# Reshaping a nanobody against a Tsukamurella acyl-CoA thioesterase

A cysteine lies among the β-strands of this site, with acidic side chains and arginines for neighbours. It belongs to our target, an acyl-CoA thioesterase from Tsukamurella, and our binder is a 117-residue nanobody. All the structures here are modelled, so read every effect on binding as a prediction, not a measurement.

Target sequence: MSSPHHHTERVRVEYADTDMGGAAHAATIQLWAERAEHGLLRALGLRPEFPRRRVEIDYLAPAFYGDEIDVRIEVAATGTTSVTFDWCGVRDGTTCFTGRTVAVAVTDGAPASVPRVLSDYSGGRQDRS

Starting nanobody: QVQLQESGGGLVQAGGSLRLSCKASGILLSNYITTWYRQAPGKERELVALIMPRGSTYTVDSVKGRFTISRDNVQNTVYLEMNNLKPEDTAVYYCNAHLVGTSISYWGQGTQVTVSS

Numbering runs sequentially along each chain and follows no antibody scheme. Each variant is built on, and compared with, the best design so far, which we call the template.

## Arg54 to Ala

In the binder's CDR2, Arg54 lies against target Glu74, Ala76, Gly124 and Arg125, hydrogen bonding to Glu74 and Ala76. Is the alanine variant predicted to be the better binder?

Yes, and it becomes the template. Ala54 keeps the backbone bond to Glu74 and touches target Pro4. Removing a positive charge beside Arg125 probably outweighs the lost contacts.

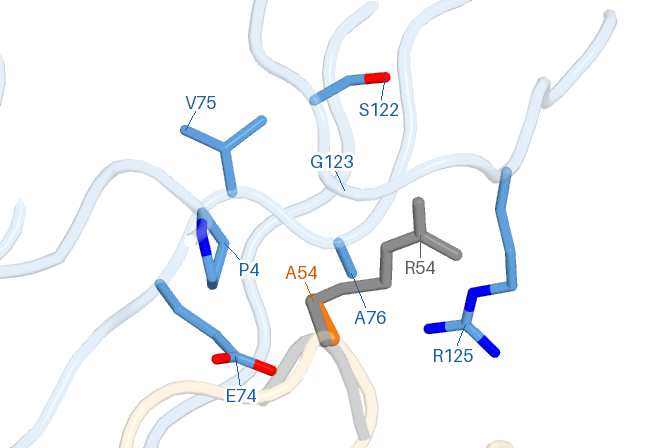
Arg54 to Ala near target Glu74, Ala76 and Arg125, with the old side chain gray, the new one orange and target residues blue. Dashes in these pictures mark polar contacts in a single prediction; only those that persist from model to model count as bonds in the text.

## Pro53 to Arg, Thr102 to Ser

Binder Pro53 only grazes target Glu74, Asp86 and Arg125, while Thr102, in CDR3, brushes target Asp58 and Thr98. Would you judge this version better than the template?

The prediction says yes, so both mutations stay. Arg53 forms a salt bridge with Asp86 and a backbone bond to Glu74, and binder His98, Gly101 and Ser102 now hydrogen bond to Asp58. The bridge may offset the nearby target Arg100 and Arg125, though either mutation could be responsible.

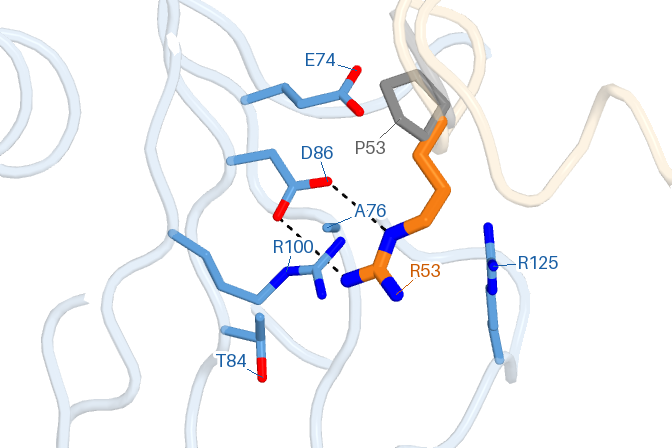
Pro53 to Arg among target Glu74, Asp86, Arg100 and Arg125.

## Leu50 to Arg

Leu50, in the binder's CDR2, rests on target Cys88. Does arginine here improve or worsen binding?

It worsens predicted binding greatly, and no reliable docking emerges. A long, charged side chain is presumably hard to bury against this nonpolar spot.

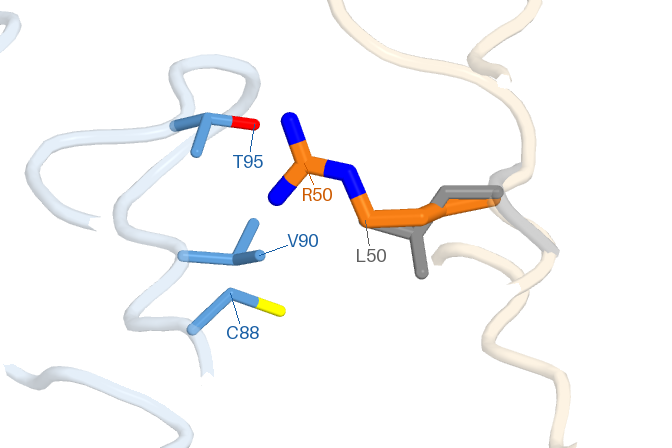
Leu50 to Arg, laid onto the earlier design's pose, near target Cys88, Val90 and Thr95.

## Tyr58 to Phe, Val100 to Pro

Binder Tyr58 hydrogen bonds to target Asp70 and lies against Val90, while binder Val100 contacts target Gly99 and Arg100. True or false: these mutations impair recognition?

True, in the model. Phe58 touches target Arg72 and Val90 but has no hydroxyl for Asp70, and Pro100 hardly reaches the surface. Either loss could explain the decline.

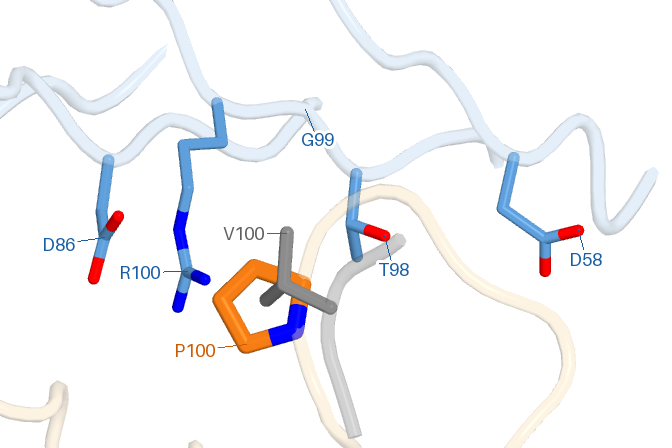
Val100 to Pro near target Asp86, Thr98, Gly99 and Arg100.

## Arg53 to Leu

Binder Arg53 pairs with target Asp86, and its backbone bonds to Glu74. Should we expect leucine to raise or lower binding?

Lower it, and by a lot. The backbone bond survives, but the salt bridge goes, as do the bonds from binder His98 and Gly101 to target Asp58. This lone mutation suggests that the charge pair matters despite the arginines around it.

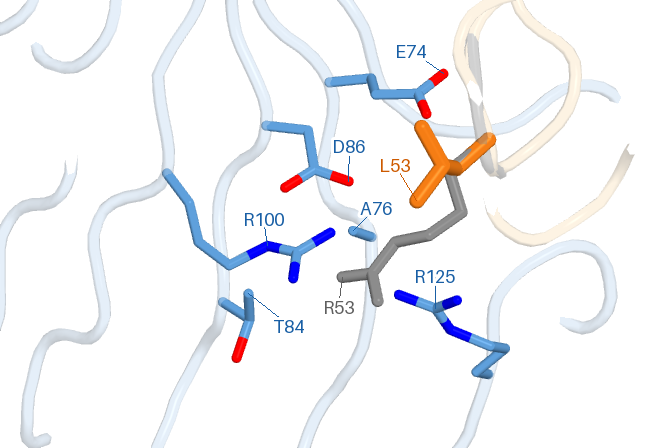
Arg53 to Leu near target Glu74, Asp86 and Arg100.

## Met52 to Tyr, Val100 to His

Binder Met52 spreads across target Arg72, Glu74, Asp86, Trp87 and Cys88, and binder Val100 meets target Gly99 and Arg100. Would the nanobody bind better or worse with rings in both places?

Far worse, by prediction, with no convincing placement on the target. A rigid ring may not follow the surface as flexible methionine does, but we cannot separate the two mutations.

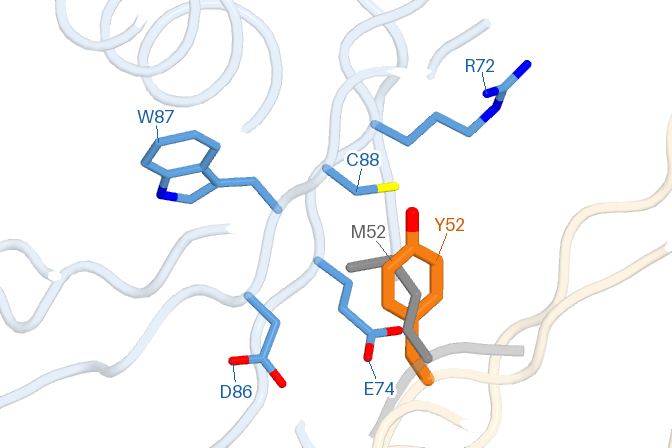
Met52 to Tyr near target Arg72, Glu74, Asp86, Trp87 and Cys88.

## Ile33 to Ala, Gly101 to Ala

Ile33, in the binder's CDR1, leans on target Thr98, and the backbone of binder Gly101 bonds to target Asp58. Is the double alanine variant predicted to bind better?

No, much worse. Ala33 makes no lasting contact. Ala101 touches target Glu56 and Gly99 and bonds to Thr98 instead, while binder His98 lets go of Asp58. Lost packing and a displaced CDR3 are both plausible causes.

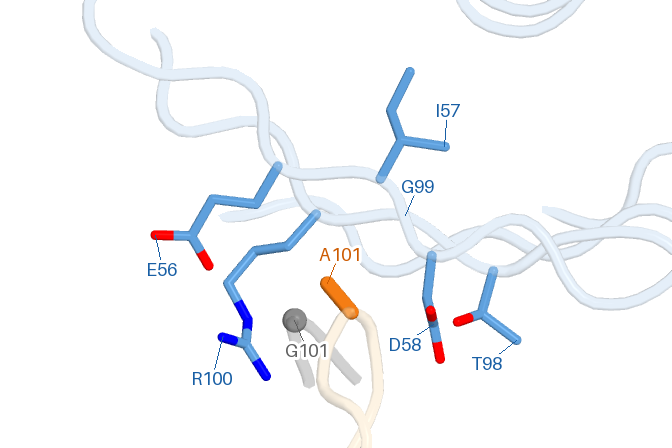
Gly101 to Ala near target Glu56, Asp58, Thr98 and Gly99.

## Val100 to Ile, Ile104 to Val

Binder Val100 sits on target Gly99 and Arg100, whereas binder Ile104 has no stable contact. Does swapping them give a better binder than the template?

It does in the prediction, and we keep both. Ile100 also reaches target Asp86, while Val104 stays clear. The extra carbon at 100 may fill the space better, although its effect is not isolated.

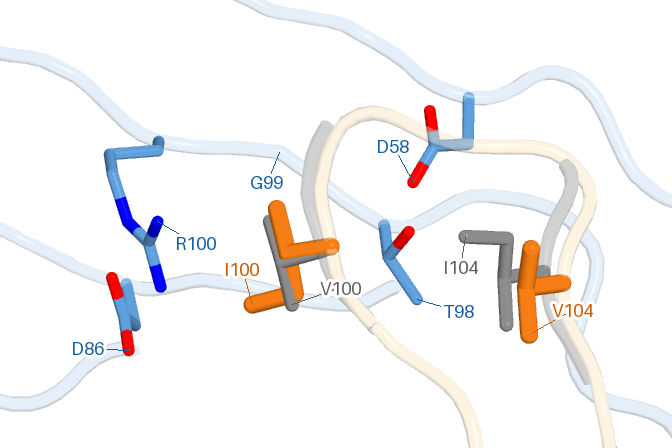
Val100 to Ile and Ile104 to Val, with target Asp86, Gly99 and Arg100.

## Asn31 to His, Ile100 to Leu

Binder Asn31 skims target Arg125, and binder Ile100 covers target Asp86, Gly99 and Arg100. Do these mutations help binding or harm it?

The model has them harming it badly. His31 finds no consistent partner, and Leu100 touches the same residues as isoleucine. The contacts do not explain so large a drop.

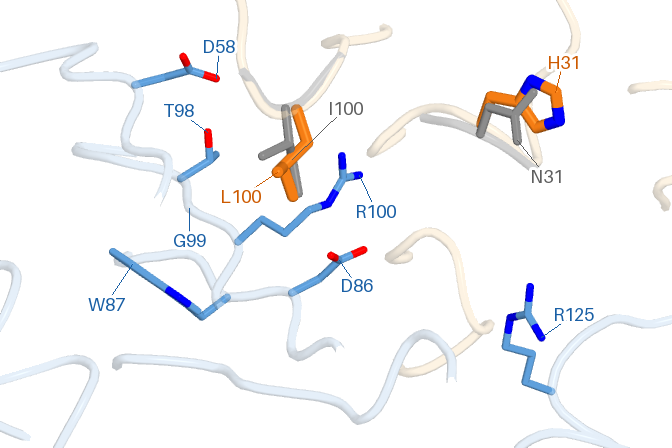
Asn31 to His and Ile100 to Leu, with target Asp86, Arg100 and Arg125.

## Ser56 to Asp, Gly101 to Arg

Binder Ser56 nestles against target His6 and bonds to Glu74 through both backbone and side chain. Binder Gly101 bonds to target Asp58. Suppose we claim that these mutations impair recognition: are we correct?

We are: predicted recognition falls sharply, and the model settles on no trustworthy complex. Aspartate would likely repel Glu74, and arginine may crowd the CDR3 loop.

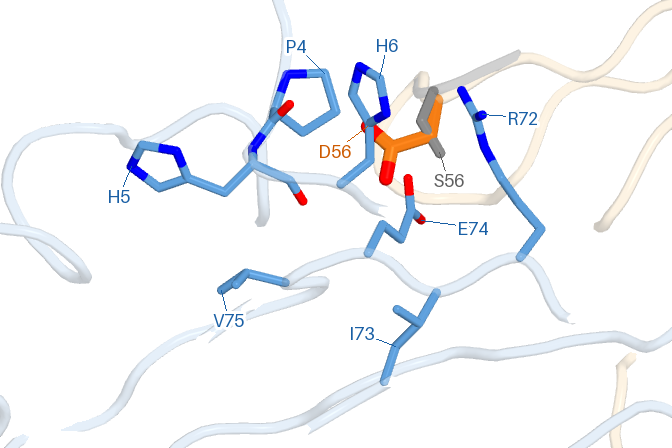
Ser56 to Asp, laid onto the earlier design's pose, near target His6, Arg72 and Glu74.

## Ser30 to Leu, Ile100 to Val

Binder Ser30 scarcely meets target Arg125, while binder Ile100 contacts target Asp86, Gly99 and Arg100. Would you expect binding to rise or fall?

It is predicted to fall. Leu30 holds on to nothing, and Val100 no longer reaches Asp86. That fits a benefit from isoleucine's length, though Leu30 may contribute.

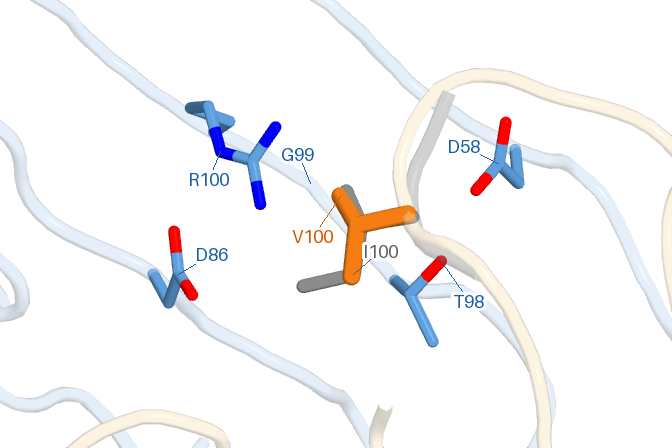
Ile100 to Val near target Asp86, Gly99 and Arg100.

## Ser56 to Tyr, Thr57 to Trp

Binder Ser56 bonds to target Glu74, and the backbone of binder Thr57 bonds to target Arg72. Better or worse with two large aromatics?

Much worse, as modelled. Tyr56 gains hydrogen bonds to target Thr8 and Arg72 but loses the side-chain bond to Glu74. Trp57 disengages, and binder Tyr58 leaves target Asp70. The bulk seems to disturb how CDR2 lies along the strands.

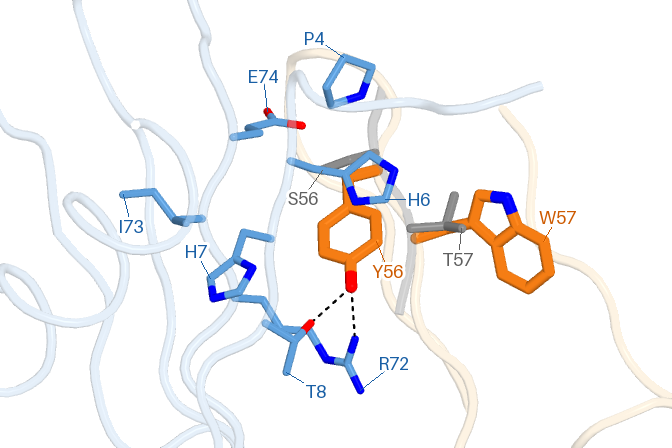
Ser56 to Tyr and Thr57 to Trp near target His6, Thr8, Arg72 and Glu74.

## Asn31 to Asp, Ser103 to Gly

Binder Asn31 lightly touches target Arg125, and binder Ser103 has no regular partner. Is this variant predicted to outdo the template?

Yes, and both mutations carry forward. Asp31 forms a salt bridge with Arg125, Gly103 takes over the backbone bond to target Asp58 from binder Ser102, and binder Ile100 adds contact with target Thr98. Charge pairing and a more pliable loop may both help.

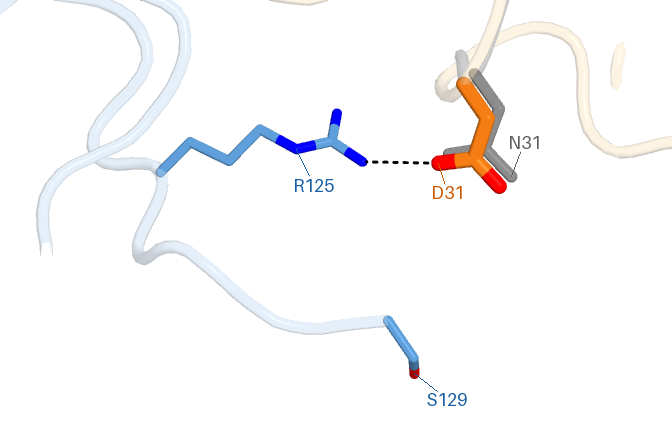
Asn31 to Asp near target Arg125 and Ser129.

## Ser56 to Gly, Leu99 to Ile

Binder Ser56 contacts target His6 and Glu74, while binder Leu99 is only just within reach of target Asp58. Do we get a better binder this time?

No, a far poorer one is predicted. Gly56 retains only the backbone bond to Glu74, and Ile99 remains marginal. Losing serine's hydroxyl and packing is the likelier cause.

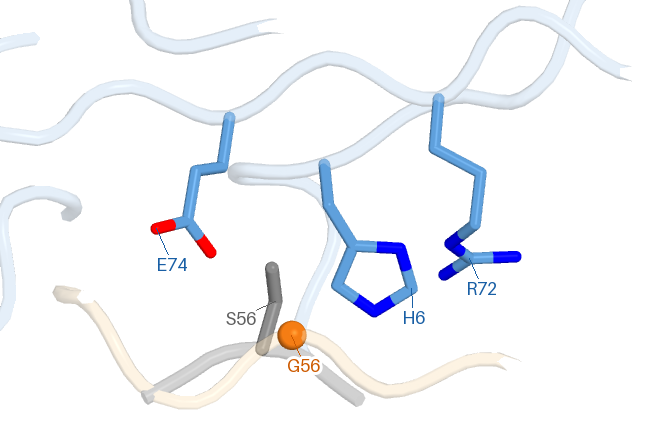
Ser56 to Gly near target His6, Arg72 and Glu74.

## Arg53 to Phe, Ala54 to Lys

Binder Arg53 bridges to target Asp86, with backbone bonds to Glu74 and Arg125, and binder Ala54 rests on target Glu74 and Ala76. Does this pair improve binding or worsen it?

Computed binding worsens greatly. Both new residues touch Ala76, but the salt bridge and the bond to Arg125 disappear. Lys54 also returns positive charge to a position where it seemed unwelcome.

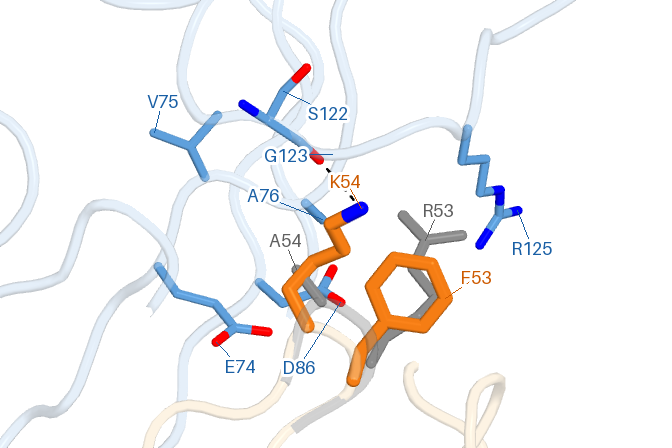
Arg53 to Phe and Ala54 to Lys near target Glu74, Ala76, Asp86 and Arg125.

## Leu99 to Lys, Ile100 to Leu

Binder Leu99 grazes target Asp58, and binder Ile100 spans target Asp86, Thr98, Gly99 and Arg100. Is it true that these mutations impair recognition?

Not true: predicted recognition holds steady, and the template stays. Lys99 forms no salt bridge, Leu100 trades Asp86 for Asp58, and binder His98 loses target Thr98. Leucine can apparently be tolerated at 100, which casts suspicion on His31 in the earlier pairing, though the templates differ.

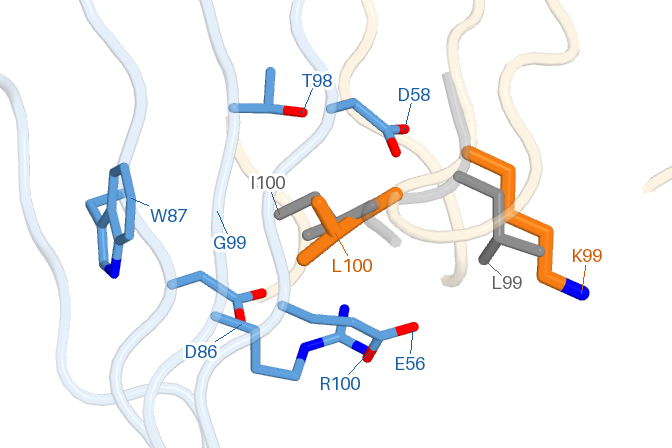
Leu99 to Lys and Ile100 to Leu near target Asp58, Asp86, Thr98 and Arg100.

## Gly55 to Arg, Gly101 to Thr

Binder Gly55 sits at the fringe of target Glu74, and binder Gly101 bonds to target Asp58. Is replacing both glycines expected to raise or lower binding?

Most likely lower it. Arg55 never pairs with Glu74. Thr101 keeps the backbone bond and touches target Glu56, but binder His98 loses its packing against Asp58. The loops may need glycine's freedom, since the contacts explain little.

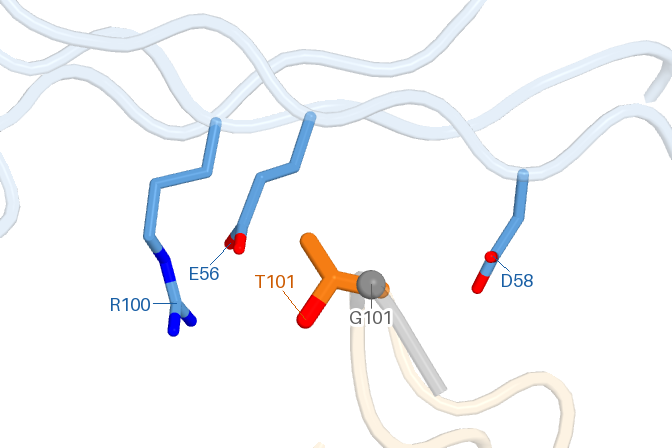
Gly101 to Thr near target Glu56, Asp58 and Arg100.

## What the predictions favor

The best design overall is the variant that introduced Asp31 and Gly103. It also carries Arg53, Ala54, Ile100, Ser102 and Val104, and is predicted to bind far better than the start, with a confidently modelled interface.

Final sequence: QVQLQESGGGLVQAGGSLRLSCKASGILLSDYITTWYRQAPGKERELVALIMRAGSTYTVDSVKGRFTISRDNVQNTVYLEMNNLKPEDTAVYYCNAHLIGSGVSYWGQGTQVTVSS

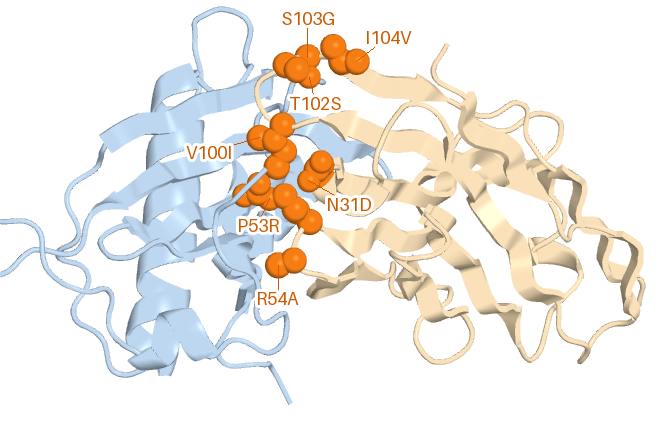
The whole final complex, with the target pale blue, the binder pale orange and side chains that differ from the start as orange spheres.

The predictions favor precisely placed charges: binder Arg53 for target Asp86, binder Asp31 for target Arg125, and a small, neutral residue at binder position 54. Along CDR2, they favor Leu50 and flexible Met52 over target Cys88, with the hydroxyls of Ser56 and Tyr58 meeting target Glu74 and Asp70.

Elsewhere, binder Ile33 and an aliphatic residue at 100, preferably isoleucine, cover target Thr98 and its neighbours, while binder His98, Gly101 and Gly103 hydrogen bond to target Asp58.

The models argue against arginine at binder position 50, a nonpolar residue at 53, positive charge at 54, rings at 52 or 57, and replacing Ser56 or Gly101. Most of these warnings come from paired mutations, so the evidence is most direct at positions 50, 53 and 54.